The starting design was a 114-residue nanobody directed against a PrcB family protease complex subunit from a Rhodospirillaceae bacterium. Its CDR3 lay along a target strand and against a neighbouring helix, while CDR1 and CDR2 reached mainly for adjacent loops. All structures and changes in binding described here were computed, and none was checked by measurement.

Target sequence: MAEPVGTSPQVAQATPMTGPVPRIDDRFTWSGQQSAAFNDMFVTAREERGWRLLWQLVGEDPPGPLPEEAMAVAVFLGARPTAGYQVTITDVLESPDEITVQYRETPPAPGATTAQILTAPYVVELVPLSSLPVSFDTDG

Starting nanobody, numbered sequentially rather than by an antibody scheme: QVQLVESGGGLVQAEGSLRLSCLVSGDLINPYLMGWYRQAPGKQREFVARIDDDGSTKYADSVRGRFTISKDNSKKTLYLQMGSLQPEDTAVYYCRLDDLIQYWGQGTQVTVSS

Modelled complex:
Amino acid sequence: MAEPVGTSPQVAQATPMTGPVPRIDDRFTWSGQQSAAFNDMFVTAREERGWRLLWQLVGEDPPGPLPEEAMAVAVFLGARPTAGYQVTITDVLESPDEITVQYRETPPAPGATTAQILTAPYVVELVPLSSLPVSFDTDG
Amino acid sequence: QVQLVESGGGLVQAEGSLRLSCLVSGDLINPYLMGWYRQAPGKQREFVARIDDDGSTKYADSVRGRFTISKDNSKKTLYLQMGSLQPEDTAVYYCRLDDLIQYWGQGTQVTVSS
Repeated sequence: MAEPVGTSPQVAQATPMTGPVPRIDDRFTWSGQQSAAFNDMFVTAREERGWRLLWQLVGEDPPGPLPEEAMAVAVFLGARPTAGYQVTITDVLESPDEITVQYRETPPAPGATTAQILTAPYVVELVPLSSLPVSFDTDG
Repeated sequence: QVQLVESGGGLVQAEGSLRLSCLVSGDLINPYLMGWYRQAPGKQREFVARIDDDGSTKYADSVRGRFTISKDNSKKTLYLQMGSLQPEDTAVYYCRLDDLIQYWGQGTQVTVSS
């Protein structure tokens, strides 16, 4: 599934989400290079069923129940030809009309020695629960 | 598995009308939002209209009063009725659906000539 280039029109009004970051065992973000999902996708899970399905896409058991008043946002990059690709969520911003998740793909350093295997990098992050639509934009 | 396929684009003269359709196929879990975005050459993609699962709608200021979003759940189809079209409406129009996964269509070209 091809994604159009995504840029939110609400840049000028966005500020960091306020309030405490929801956590499981003192963590709010999980990432890796070996998810079970080889297509690029954006995921928002607002309740326990969606949270469990999100972890099936990762290919691991959830770290625990989804905390009260939390939702998860996730970026799956899809297949990459080698190890060394990473994805991070760099900011989560709120405006009156939407939540914007900014993410960044980091390829392996030029000249780095990487395992020549297919990988599927992902990142999952807990944020305060919101009913606003979620947009996913690259920050660079 | 889930796919969005846009149709109904084309070439139209200014002040004309088009109706875009977005057919949704595949199994959805709990869809809560559908919408239209557009991208003109050399520009960033911009929001056009959305409709929530309760039927509430929102429009970009540039299209309010000229465009109408609607859906037909029995046909699994989202529509965008576009009226009073202007050359600045020329763009590729994309359908978006938010379920657990955010889905995007491949787009349909709308070209408005003067």

In CDR3, Leu100 and Gln102 paired their backbones with the target's Thr44 and Phe42, Ile101 rested on its Met41, and Arg96 and Gln102 hydrogen-bonded to the backbone of its Val134. From the other loops, Ile29 met the target helix, Tyr32 bonded to target Arg46, Leu33 and Arg50 flanked target Pro133, and Lys58 formed a salt bridge with target Asp97. Each round altered the best design so far, called the baseline.

Were the binder to take on Met34 to Leu in CDR1, the predicted result would be a loss of binding. Neither side chain held a steady contact with the target. Nearby, the binder's Tyr32 left target Arg46 to hydrogen-bond with the backbone of Ser131, which suggested an indirect effect on the loop.

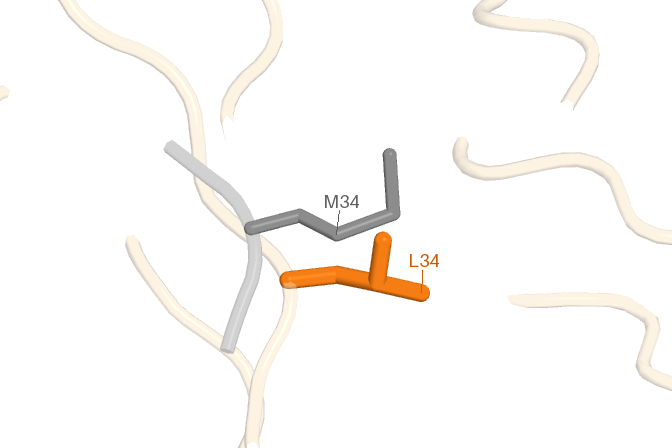
Met34 to Leu, with no target residue close enough to draw; close-ups show the old side chain in gray, the new in orange and target residues in blue. Throughout, dashed lines are the polar contacts of just the one model drawn; the text counts only contacts that most of the models share.

According to the structural model, Asp98 to His in CDR3 greatly decreased binding. The aspartate had only grazed target Val134, and the histidine variant could not be placed reliably. So slight a contact did not explain the loss.

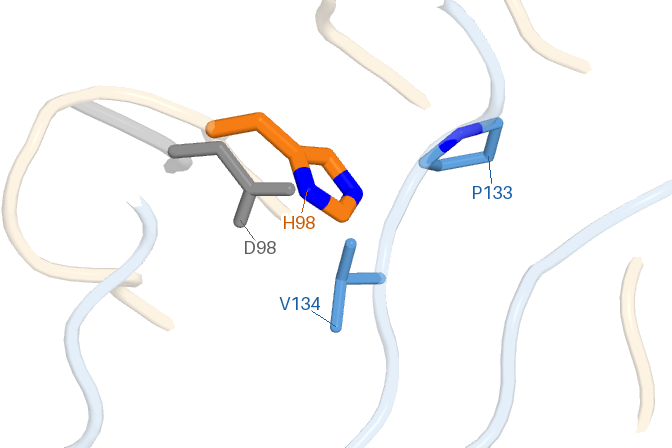
Asp98 to His, with target Pro133 and Val134.

Following Ile101 to Leu in CDR3, the complex showed severely impaired predicted binding. Isoleucine had rested on target Met41, whereas leucine gave no trustworthy arrangement of the partners. The two are isomers, but isoleucine branches next to the backbone and favors an extended strand, which may have mattered here.

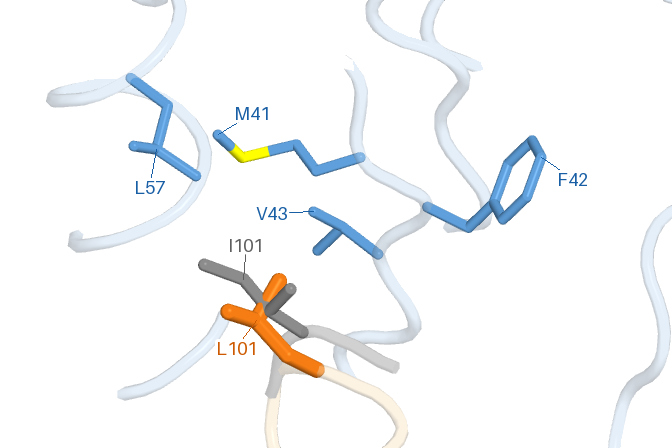
Ile101 to Leu, with target Met41, Phe42, Val43 and Leu57.

With Asp54 to Gly in CDR2, the expected result was an improvement in binding, and this design became the baseline. Neither residue touched the target steadily. Glycine may have eased a turn or removed an unhelpful charge, but the contacts offered no explanation.

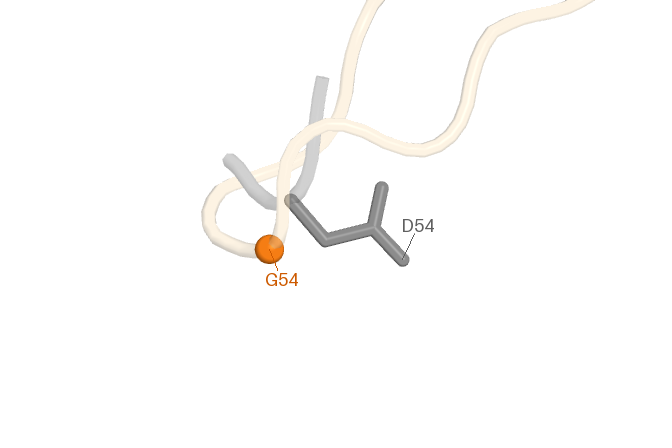
Asp54 to Gly, with no target residue near enough to appear.

In the model, Arg50 to Lys in CDR2 sharply decreased binding. Arginine had lain against target Pro133, and with lysine the binder's position became uncertain. Positive charge alone was apparently no substitute for the longer side chain and its flat guanidinium group.

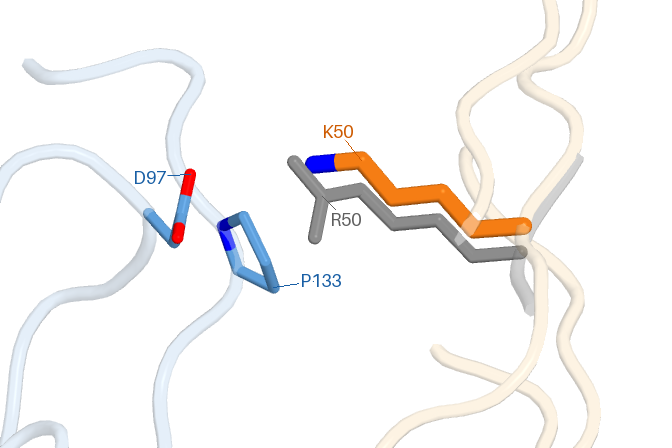
Arg50 to Lys, with target Asp97 and Pro133.

After Ile101 to Arg, computed binding was greatly impaired. Arginine still lay on target Met41, but the binder's Gln102 lost its backbone hydrogen bond to target Phe42. A long, charged side chain seemed able to keep the local contact while disturbing the strand pairing next door.

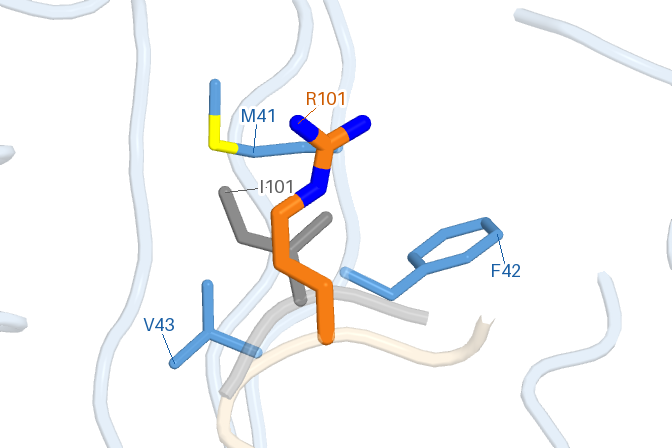
Ile101 to Arg, with target Met41, Phe42 and Val43.

Were the binder to adopt Leu100 to Glu in CDR3, a loss of binding would be expected. Leucine had filled a nonpolar patch formed by target Val43, Ala45, Gly50 and Leu53. Glutamate kept the backbone bond to target Thr44 but gave up Val43 and Ala45, probably because a carboxylate is costly to bury. The binder also shifted, parting its Ile29 from target Leu53 and its Tyr32 from target Arg46.

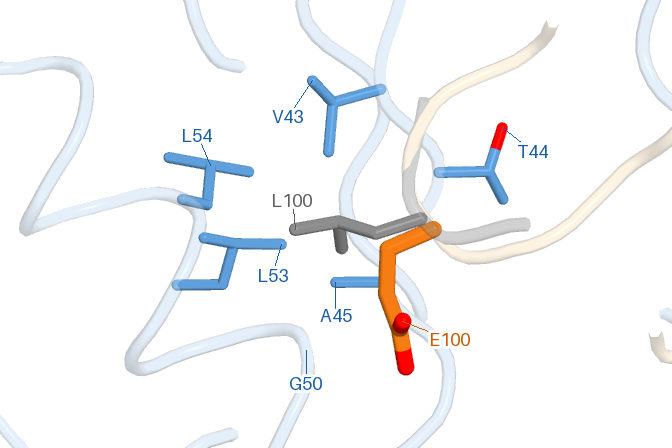
Leu100 to Glu, with target Val43, Thr44, Ala45, Gly50, Leu53 and Leu54.

According to the calculation, Gln102 to Glu in CDR3 greatly decreased binding. Glutamine had bridged the backbones of target Phe42 and Val134, and glutamate yielded no dependable complex. Although similar in shape, its charged side chain lacks the amide's hydrogen-bond donor, which the Val134 contact plausibly required.

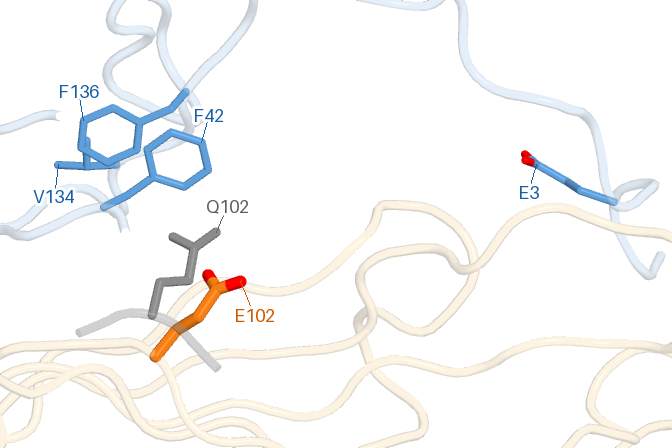
Gln102 to Glu, with target Glu3, Phe42, Val134 and Phe136.

Following Pro31 to Val and Leu33 to Phe together in CDR1, the complex showed improved predicted binding, and both were carried forward. Position 31 had no steady target contact before or after. Phenylalanine covered target Leu132 as well as Pro133, and the binder's Tyr32 moved its hydrogen bond from target Arg46 to Glu47. Wider nonpolar contact was a plausible cause, but neither replacement could be credited alone.

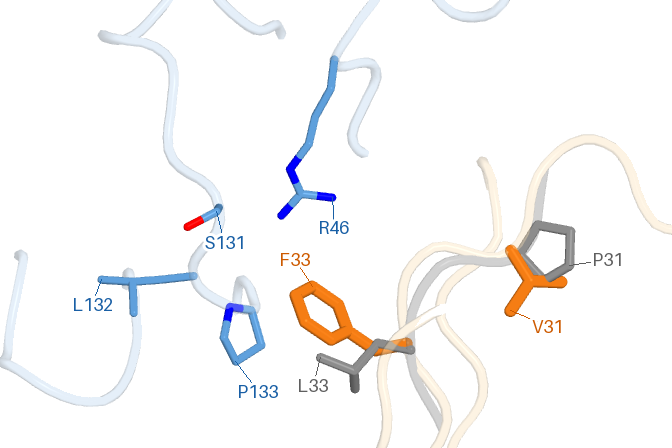
Pro31 to Val and Leu33 to Phe, with target Arg46, Ser131, Leu132 and Pro133.

With Ile101 to Thr, the predicted result was a large loss of binding. Threonine merely brushed target Met41, Phe42 and Val43. Binder Gln102 again lost its bond to Phe42, while Phe33 left target Leu132 and Leu100 left target Ala45; new hydrogen bonds from Ile29 and Tyr32 did not compensate. Threonine branches as isoleucine does, so the position appeared to need nonpolar bulk as well as shape.

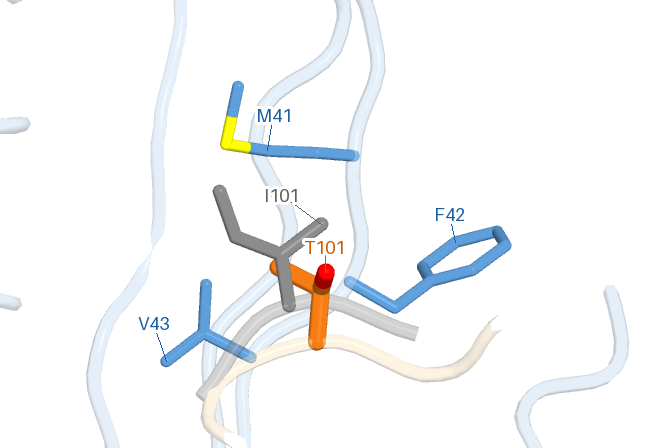
Ile101 to Thr, with target Met41, Phe42 and Val43.

According to the model, Tyr32 to Lys in CDR1 increased binding, and the replacement entered the baseline. Tyrosine had leaned on target Arg46 and bonded to Glu47, whereas lysine hardly reached Arg46. Elsewhere, the binder's Arg50 gained a hydrogen bond to the backbone of target Asp97, its Lys58 settled against that residue, and its Arg96 bonded to target Ser135. Removing the ring may have let the binder seat itself better.

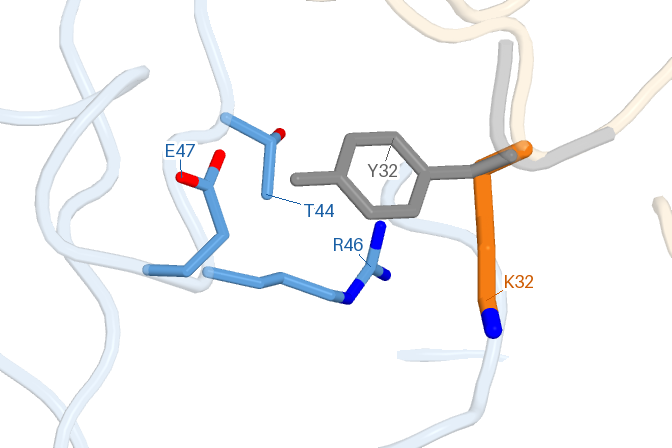
Tyr32 to Lys, with target Thr44, Arg46 and Glu47.

Following Arg50 to Phe, modelled binding was impaired. The ring preserved the contact with target Pro133 but could not donate arginine's hydrogen bond to the backbone of target Asp97.

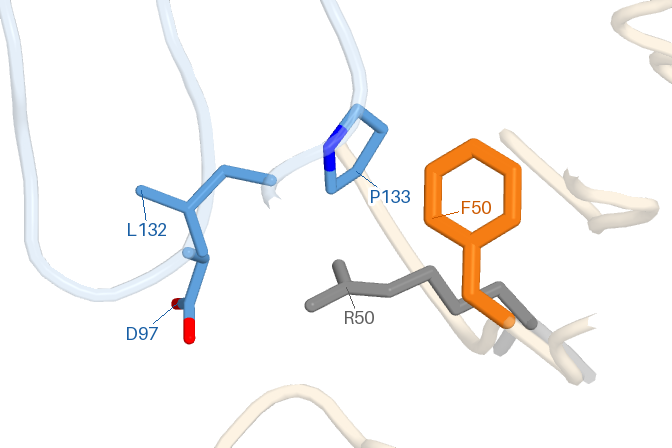
Arg50 to Phe, with target Asp97, Leu132 and Pro133.

Were the binder to take on Arg50 to Tyr, the prediction would likewise be a loss of binding. Tyrosine also lay on target Pro133, but its hydroxyl did not restore the bond to target Asp97, perhaps because a rigid ring could not aim it there.

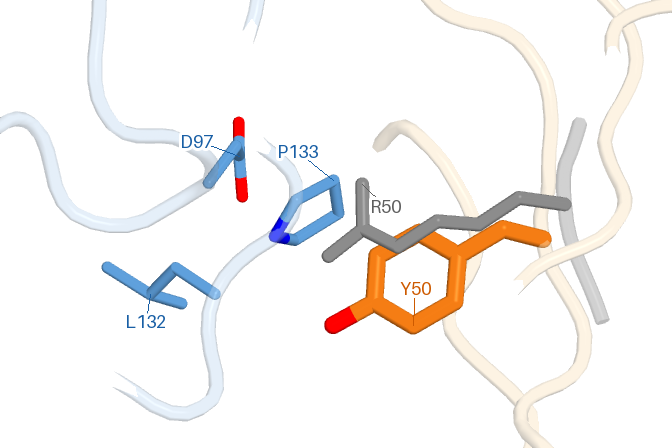
Arg50 to Tyr, with target Asp97, Leu132 and Pro133.

In the structural model, Arg50 to Gly greatly decreased binding. Both of arginine's contacts vanished and the binder shifted, drawing its Phe33 off target Leu132 and its Lys58 out of close packing with target Asp97. Since the aromatic rings had cost less than lysine or glycine, a flat group over Pro133 seemed to provide much of this position's value.

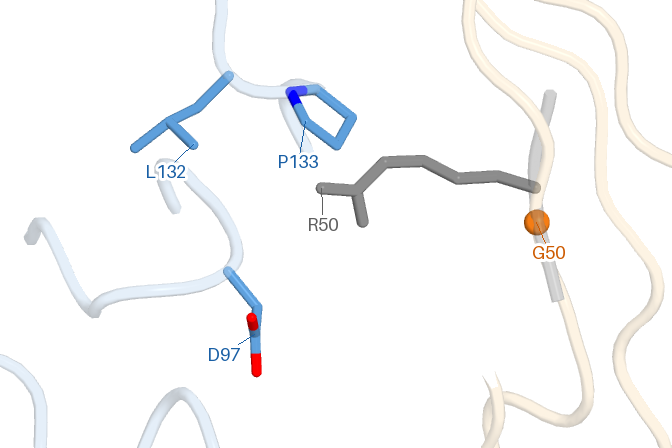
Arg50 to Gly, with target Asp97, Leu132 and Pro133.

After Gln102 to Trp, predicted binding was severely impaired. Glutamine's links to target Phe42 and Val134 gave way to a complex that could not be modelled with confidence. Taken with the glutamate result, this suggested a site suited to a slim, neutral hydrogen-bond donor.

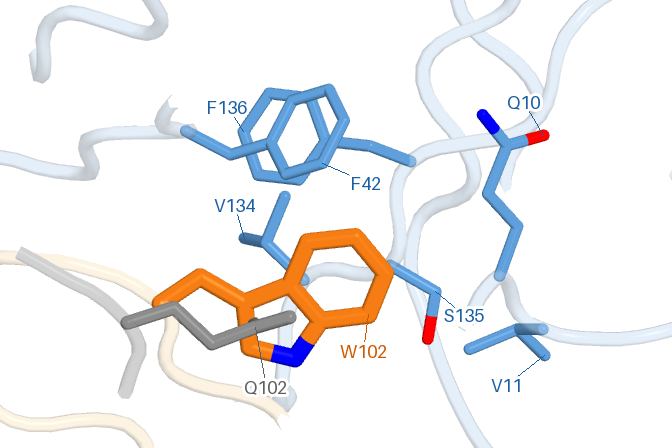
Gln102 to Trp, with target Gln10, Val11, Phe42, Val134, Ser135 and Phe136.

With Leu100 to Trp, the computed result was a loss of binding. Tryptophan kept target Val43, Leu53 and the Thr44 backbone bond, but traded Ala45 and Gly50 for Leu54 and Leu57, and the binder's Ile101 came away from target Met41. The patch apparently preferred a moderately sized hydrophobic group to either a large ring or a charge.

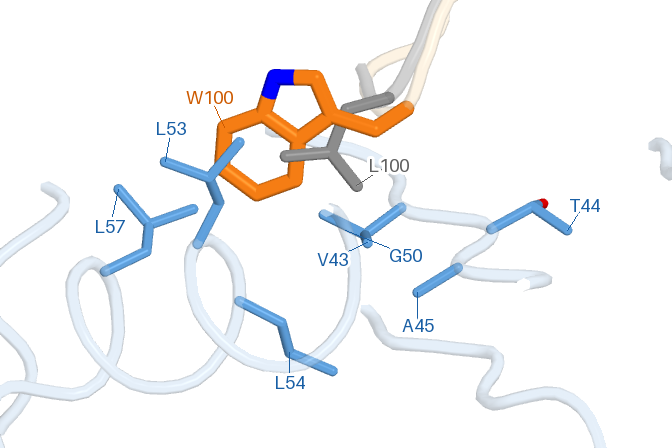
Leu100 to Trp, with target Val43, Thr44, Ala45, Gly50, Leu53, Leu54 and Leu57.

According to the model, Lys32 to Tyr with Phe33 to Leu, restoring two starting residues, decreased binding. Tyrosine lay against target Arg46 and Ser131 and bonded to the latter's backbone, while leucine kept target Pro133 but lost Leu132. The result agreed with the earlier CDR1 gains, although it did not separate the two effects.

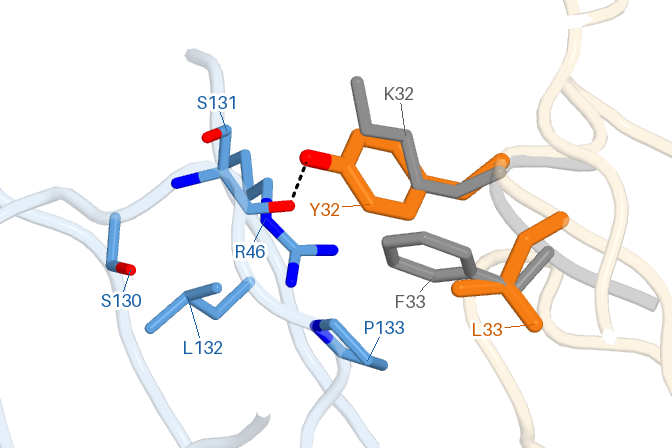
Lys32 to Tyr and Phe33 to Leu, with target Arg46, Ser130, Ser131, Leu132 and Pro133.

Following Asp98 to Leu, the complex showed greatly impaired predicted binding. Both side chains only skimmed target Pro133 and Val134. The binder's Arg96 lost its bond to the Val134 backbone, and new contacts, including a salt bridge from binder Asp99 to target Arg46, did not make up for it. As histidine had also fared badly, the aspartate may have served to organize CDR3.

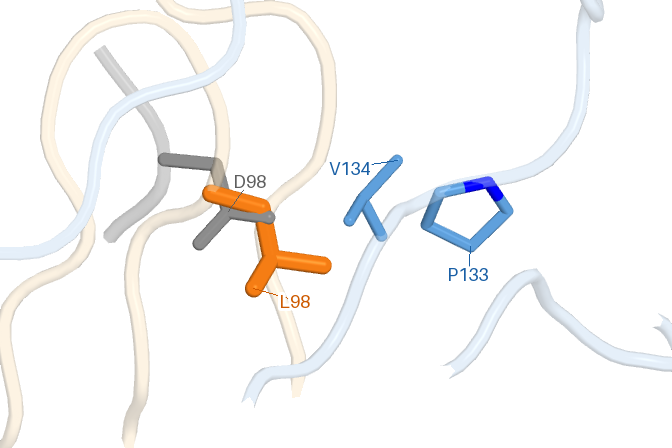
Asp98 to Leu, with target Pro133 and Val134.

The best design carried Pro31 to Val, Tyr32 to Lys, Leu33 to Phe and Asp54 to Gly. Its interface was modelled with confidence, and it was predicted to bind far better than the starting nanobody.

Final sequence: QVQLVESGGGLVQAEGSLRLSCLVSGDLINVKFMGWYRQAPGKQREFVARIDDGGSTKYADSVRGRFTISKDNSKKTLYLQMGSLQPEDTAVYYCRLDDLIQYWGQGTQVTVSS

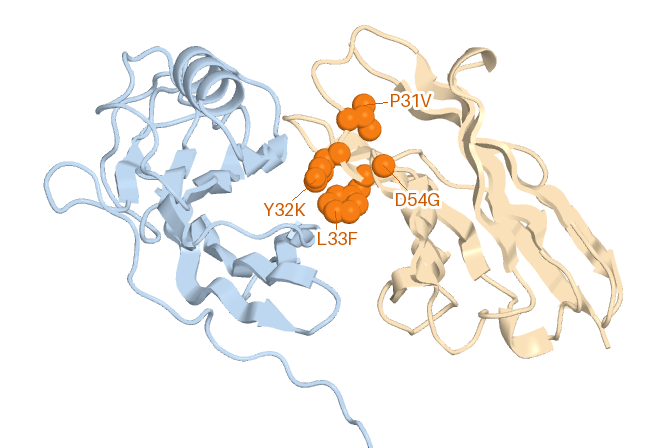
The final complex, with the target in pale blue, the binder in pale orange and the side chains that differ from the start as orange spheres.

The predictions favored a binder whose CDR3 stayed paired with the target backbone at Phe42 and Thr44. That called for a medium-sized aliphatic Leu100 between the target's strand and helix, a branched nonpolar Ile101 on its Met41 and Leu57, and a neutral Gln102 bonding to its Val134. Arg96 bonded to target Val134 and Ser135, and Asp98 was best left alone despite its scant contact. Charge or large rings at positions 100 and 102 were disfavored, as was even a close substitute at 101.

Around this core, the predictions favored Arg50, which offered both a flat face to target Pro133 and a donor to Asp97, with Lys58 supplying the salt bridge and Ile29 resting on target Leu53. The preferred CDR1 combined Val31 with an aromatic Phe33 over target Leu132 and Pro133, and had lysine in place of tyrosine at 32. Away from direct contact, Gly54 and Met34 were preferred, for reasons the interface did not reveal.